Biochemist: The target is the Tol-pal system-associated acyl-CoA thioesterase from Pseudomonadota: MTEYRLPLRVYIEDTDAGGIVYYVNYLKYFERARTELIRALGIDKTAVMDDGSVFVVTSASIDYEAPARLDDQLEAIATVVRSGAAMIEFDQAVMRADEVLARGTVKVALTNGATGRPKRMPKTLRERLTGQR

The starting nanobody, numbered sequentially, is: QVQLQESGGGLVQAGSSLRLACAATGSISSFNIMGWYRQAPGKQRGMVAIIFNGGSTHYADSVKGRFTISRDNAKNTVYLQMNSLKPEDTATYYCHALRVRIILNLPDERNYWGQGTQVTVSS

Backbone model:
Amino acid sequence: MTEYRLPLRVYIEDTDAGGIVYYVNYLKYFERARTELIRALGIDKTAVMDDGSVFVVTSASIDYEAPARLDDQLEAIATVVRSGAAMIEFDQAVMRADEVLARGTVKVALTNGATGRPKRMPKTLRERLTGQR
Amino acid sequence: QVQLQESGGGLVQAGSSLRLACAATGSISSFNIMGWYRQAPGKQRGMVAIIFNGGSTHYADSVKGRFTISRDNAKNTVYLQMNSLKPEDTATYYCHALRVRIILNLPDERNYWGQGTQVTVSS
């Protein structure tokens, strides 16, 4: 499986005085969905891995289509559309039921946390990203 | 640094039309969202109309069908066409632009606001 759908609810801390989600927060919802996708593929510690490796966003784009509001129930989606030795490309969305609120593309690279240089992903992770075992 | 300058406000009678313009000192194509907000005395600033970088638009219920937001990237300008104006549309109207990005794995949001233009609708 190469997709993860993260249910979430909009809390007041996510919103401005009018009850609309700050648009920067959609990028946080994207990040949570990517994190949970990688966790579901068997990586228990995804922010900083046990060997000190870190996934770093190398590019991100987002197009918004409709606002989210306080108390909305949303789904943040991450779908793997391409992967290489050290990189993963995601298509992402935030949905309210069947309504798309935002769409985007995010690329990440696995890096050495100390040096920032690209690092090859473990073979098992690379295979799971493509739906192989 | 981006600056936003509104124009087109004024005093008009109910039923009239006005067109607001918001000129930016930079390329508006780099913003994810541009929009118009308004604030009447004693009320919170509220969304009137938003245009997203893909062209989709969103309106407050109170102005839907009467107001139209649009943009001209070549002129770096966002417009608000306001038709069938009502006294309750009286407010200071503010242009807003927003850019989001990720810097060093952290989401970043930059908001830009104009100084506002007064629209007064008399009965």
């Amino acid at each position: 499986m190469t997709e993860y759908r993260l249910p979430l609810r909009v809390y007041i801390e996510d919103t401005d005085a009018g009850g609309i989600v700050y648009y920067v927060n959609y990028l946080k919802y994207f990040e949570r969905a990517r994190t949970e996708l990688i966790r579901a593929l068997g990586i228990d510690k995804t922010a900083v891995m046990d060997d000190g490796s870190v996934f770093v966003v190398t590019s991100a784009s987002i197009d918004y289509e409709a606002p989210a509001r306080l108390d909305d129930q949303l789904e943040a989606i991450a779908t793997v559309v391409r992967s290489g030795a050290a990189m993963i490309e995601f298509d992402q969305a935030v949905m309210r039921a069947d309504e798309v609120l935002a769409r985007g593309t995010v690329k990440v690279a696995l890096t050495n946390g100390a040096t920032g240089r690209p690092k090859r992903m473990p073979k098992t992770l690379r295979e799971r990203l493509t739906g192989q075992r | 640094q981006v600056q936003l300058q509104e124009s087109g406000g004024g005093l008009v009678q109910a039923g009239s039309s006005l067109r607001l313009a918001c000129a930016a000192t930079g390329s508006i194509s780099s913003f994810n969202i541009m929009g118009w907000y308004r604030q009447a005395p004693g009320k919170q600033r509220g969304m009137v109309a938003i245009i997203f970088n893909g062209g989709s638009t969103h309106y407050a219920d109170s102005v839907k069908g009467r107001f139209t937001i649009s943009r001209d990237n070549a002129k770096n300008t966002v417009y608000l066409q306001m038709n069938s104006l009502k006294p309750e549309d009286t407010a200071t109207y503010y242009c807003h632009a927003l850019r989001v990005r990720i810097i060093l794995n952290l989401p970043d949001e930059r908001n830009y606001w104009g100084q506002g233009t007064q629209v007064t609708v008399s009965s």

Structural biologist: All the structures and changes in binding here are computed, not measured.

Biochemist: What happens in round one, with I33K, N105Y, D108M and E109M?

Structural biologist: Ile33 rests against the target's Tyr23 and Tyr64, while Asn105 hydrogen-bonds to the backbone of its Phe55 and Val57. Glu109 touches target Val24, which Asp108 only grazes. The variant ranks far lower, with no reliable binding pose, and no single mutation can be blamed.

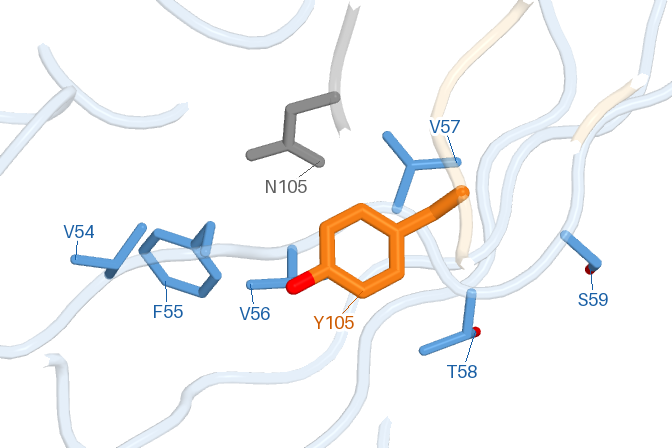
N105Y overlaid on the earlier pose near Phe55 and Val57, with the old side chain gray, the new orange and target residues blue. Only one of the repeated predictions is pictured each time, with dashes for its possible hydrogen bonds; a bond that most other predictions lack is treated as absent in the text.

Biochemist: And F52V with I102L?

Structural biologist: Phe52, in CDR2, contacts the target's Tyr23, Tyr64, Glu65 and Ala66; Ile102, in CDR3, meets its Leu27, Val57 and Ala60. Predicted binding is much worse. Both swaps stay hydrophobic, yet no convincing complex emerges.

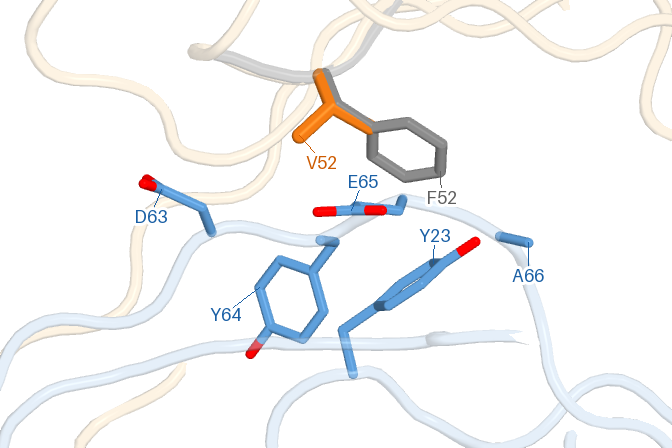
F52V overlaid on the earlier pose near target Tyr23 and Tyr64.

Biochemist: What about H58W and L98V?

Structural biologist: His58 lies against target Pro67, and Leu98 against target Tyr23. This pair ranks higher and becomes the working design. Val98 keeps Tyr23 and Trp58 adds Ala66, though the binder's Val100 loses Val24. The larger ring may cover that target loop better, but either mutation could be responsible.

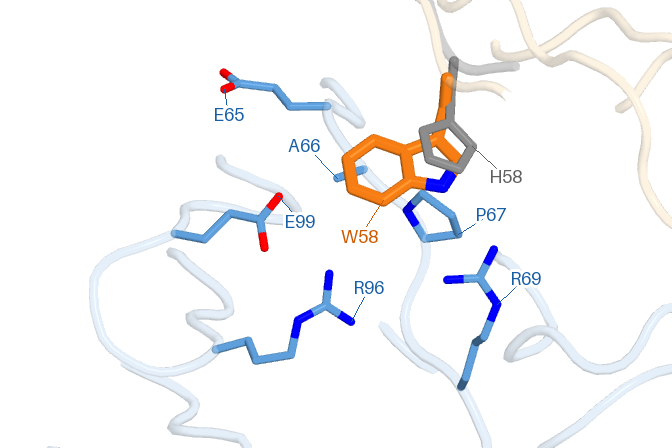
H58W beside target Ala66 and Pro67.

Biochemist: How do N32D and V100A fare?

Structural biologist: Asn32 touches target Tyr64, and Val100 sits among the target's Tyr23, Leu27 and Tyr64. The result is expected to be a weaker binder. Both new residues touch only Tyr64. Alanine probably underfills the hydrophobic patch, although the added charge could also matter.

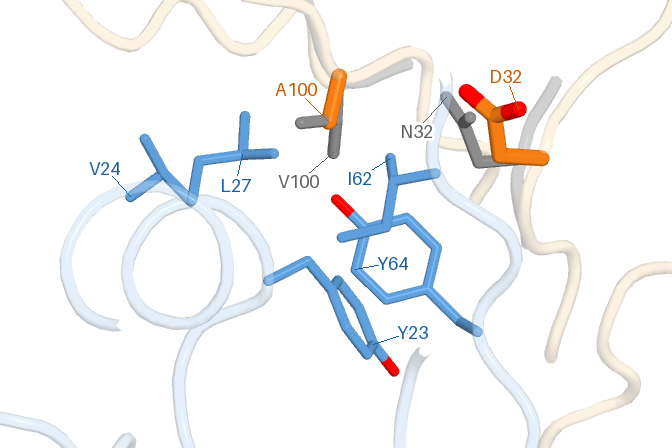
V100A and N32D near target Tyr23, Leu27 and Tyr64.

Biochemist: What does F52M do?

Structural biologist: It replaces the ring lying against target Tyr23 and the Tyr64 to Ala66 stretch. The ranking hardly moves, so Phe52 stays. Methionine loses Tyr23 but keeps the rest, and binder Ser56 picks up Glu65. An aromatic ring seems dispensable here.

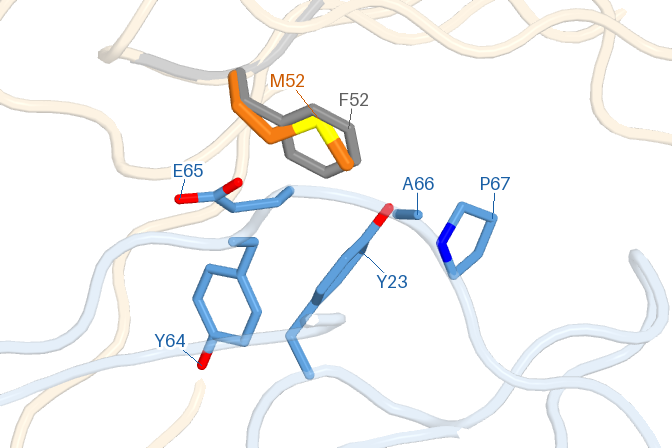
F52M beside target Tyr23 and Tyr64 to Pro67.

Biochemist: And F52I, against those same target residues?

Structural biologist: That ranks far lower, without a dependable pose. Isoleucine, like the earlier valine, branches at the beta carbon, and bulk so near the backbone may fit poorly.

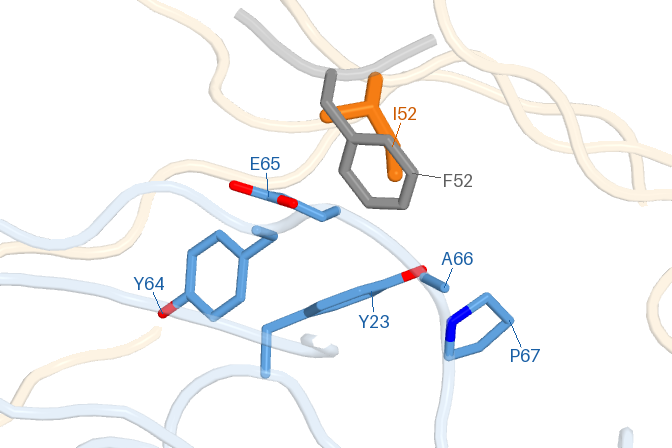
F52I near target Tyr23 and Tyr64 to Pro67.

Biochemist: What comes of N32F with P107D?

Structural biologist: Asn32 touches target Tyr64, while Pro107 lies on the target helix at Leu27 and Lys28. The pair is predicted to bind much worse, and its placement is uncertain. Crowding at 32 or a charge beside Leu27 might explain it.

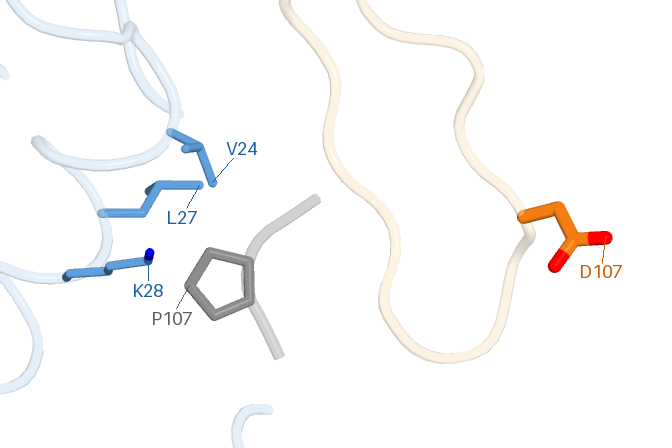
P107D overlaid on the earlier pose near target Leu27 and Lys28.

Biochemist: How about F52L?

Structural biologist: Phe52 again starts against target Tyr23, Tyr64, Glu65 and Ala66. Predicted binding is about level, and the working design stands. Leucine keeps all those contacts, while binder Asn53 and Gly54 gain hydrogen bonds to the target backbone. Branching farther out than isoleucine, it apparently fits.

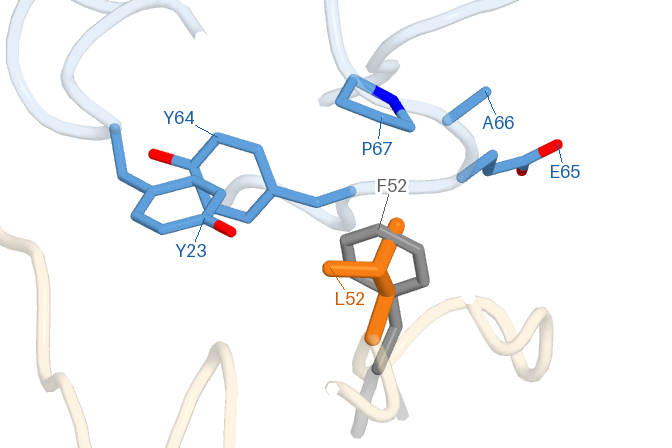
F52L beside target Tyr23 and Tyr64 to Ala66.

Biochemist: What is the effect of I33V?

Structural biologist: Ile33, in CDR1, leans on the target's Tyr23 and Tyr64. With valine, the design is expected to be a stronger binder, and the mutation is kept. Both tyrosines stay in contact, so the contacts don't explain the gain.

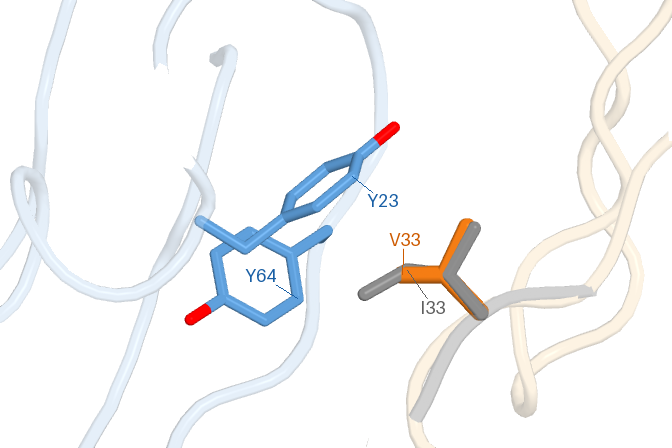
I33V against target Tyr23 and Tyr64.

Biochemist: And P107M?

Structural biologist: In the working design, Pro107 touches only target Leu27. The variant ranks higher and is carried forward. Methionine reaches Leu27, Lys28 and Glu31, probably laying its flexible chain along the helix against their nonpolar portions.

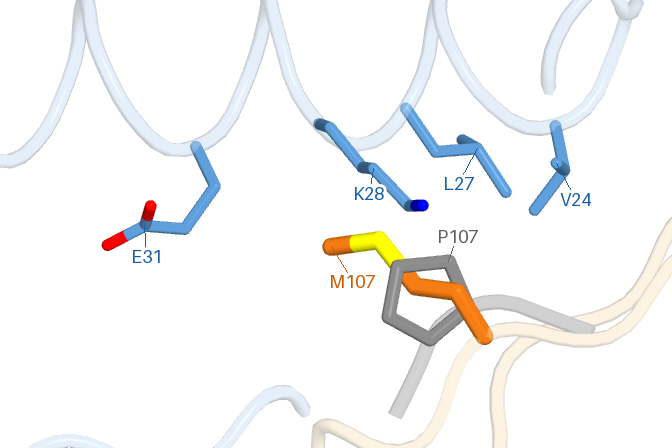
P107M along target Leu27, Lys28 and Glu31.

Biochemist: What does E109F give?

Structural biologist: Glu109 now nestles against the target's Tyr22, Tyr23 and Val24, hydrogen-bonding to the backbone of the last two. The mutant is predicted to bind far worse, with no credible pose. A carboxylate suits the free backbone NH groups at the start of a helix, and phenylalanine presumably leaves them unsatisfied.

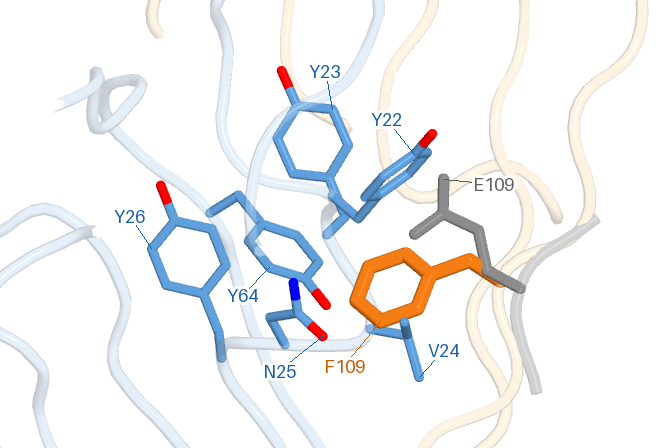
E109F overlaid on the earlier pose near target Tyr22, Tyr23 and Val24.

Biochemist: What about M107I?

Structural biologist: Met107 spans target Leu27, Lys28 and Glu31. Isoleucine there ranks much lower. It keeps Leu27 and gains Val24 but loses the other two, suggesting that reach matters beyond hydrophobicity.

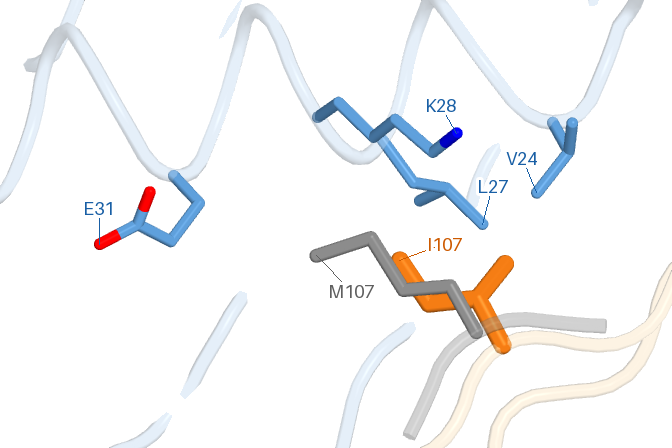
M107I near target Val24, Leu27, Lys28 and Glu31.

Biochemist: How do F52L, W58Y, N105Y and E109I do together?

Structural biologist: Phe52 covers target Tyr23 and Tyr64 to Ala66, and Trp58 meets the target's Ala66, Pro67 and Glu99. Asn105 and Glu109 make their hydrogen bonds to its backbone. This is expected to be a far weaker binder, and no pose is trustworthy. F52L alone is neutral, so suspicion falls on the others, especially the loss of those hydrogen-bonding groups.

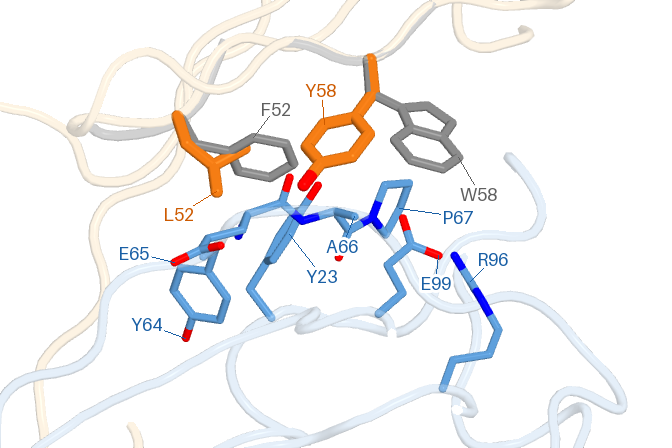
F52L and W58Y overlaid on the earlier pose near target Tyr64 to Pro67.

Biochemist: And W58R with E109P?

Structural biologist: Trp58 lies on target Ala66, Pro67 and Glu99, and Glu109 holds the backbone of target Tyr23 and Val24. The ranking drops steeply, with the binding mode unresolved. Losing the carboxylate is again a plausible cause, but arginine may contribute.

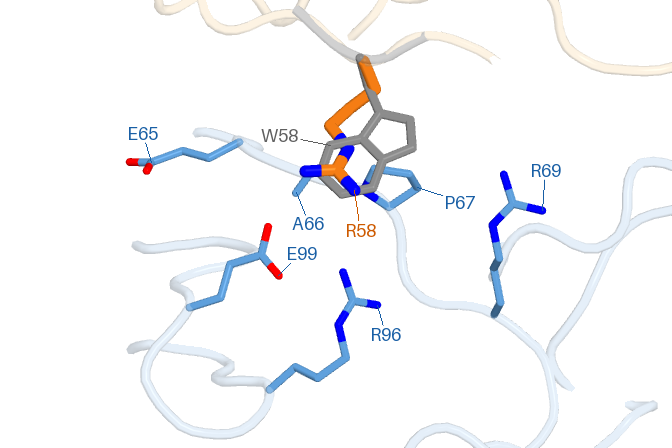
W58R overlaid on the earlier pose near target Pro67 and Glu99.

Biochemist: What happens with F52M, S56G, I102E and I103V?

Structural biologist: Phe52 has its usual partners, Ser56 hydrogen-bonds to target Glu65's backbone, Ile102 touches target Val57, and Ile103 has no lasting contact. The combination is predicted to bind better and becomes the working design. Glu102 keeps Val57 and forms a salt bridge with target Arg34. Met52 trades Tyr23 for Pro67, Trp58 lets go of Ala66, and Gly56 and Val103 merely brush the target. Binder Asn32 and Asn53 gain hydrogen bonds to Ile62's backbone, and Asn53 also to Asp63. The salt bridge may help, but no round isolates it.

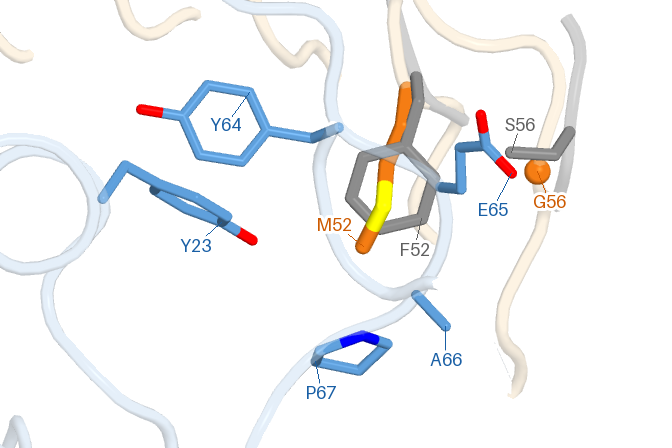
F52M and S56G beside target Tyr64 to Pro67.

Biochemist: Which design comes out on top?

Structural biologist: That one, carrying I33V, F52M, S56G, H58W, L98V, I102E, I103V and P107M. It ranks far above the start, with a confidently predicted interface: QVQLQESGGGLVQAGSSLRLACAATGSISSFNVMGWYRQAPGKQRGMVAIIMNGGGTWYADSVKGRFTISRDNAKNTVYLQMNSLKPEDTATYYCHAVRVREVLNLMDERNYWGQGTQVTVSS

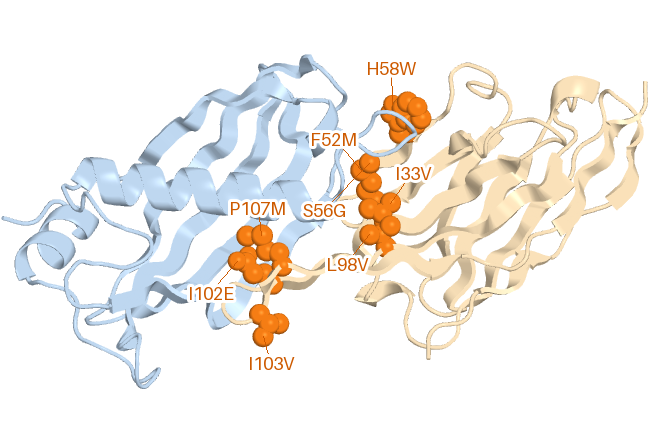
The final complex, with the target pale blue, the binder pale orange and mutated side chains as orange spheres.

Biochemist: So what does this target want from a binder?

Structural biologist: The predictions favor compact hydrophobic residues, here valines at binder positions 33, 98 and 100, around the target's Tyr23, Leu27 and Tyr64. They favor methionine at 107 along the helix, and phenylalanine, leucine or methionine at 52. Trp58 by target Pro67 and Glu102 by target Arg34 appear in improved designs, though only alongside other mutations.

Polar groups meet the target's exposed backbone: Glu109 at Tyr23 and Val24, Asn105 at Phe55 and Val57, and Asn32 and Asn53 around Ile62. The predictions argue most clearly against beta-branching at 52, isoleucine at 107 and losing the glutamate at 109. Shrinking Val100 or replacing Asn32 or Asn105 also looks risky, on evidence from combined mutations only.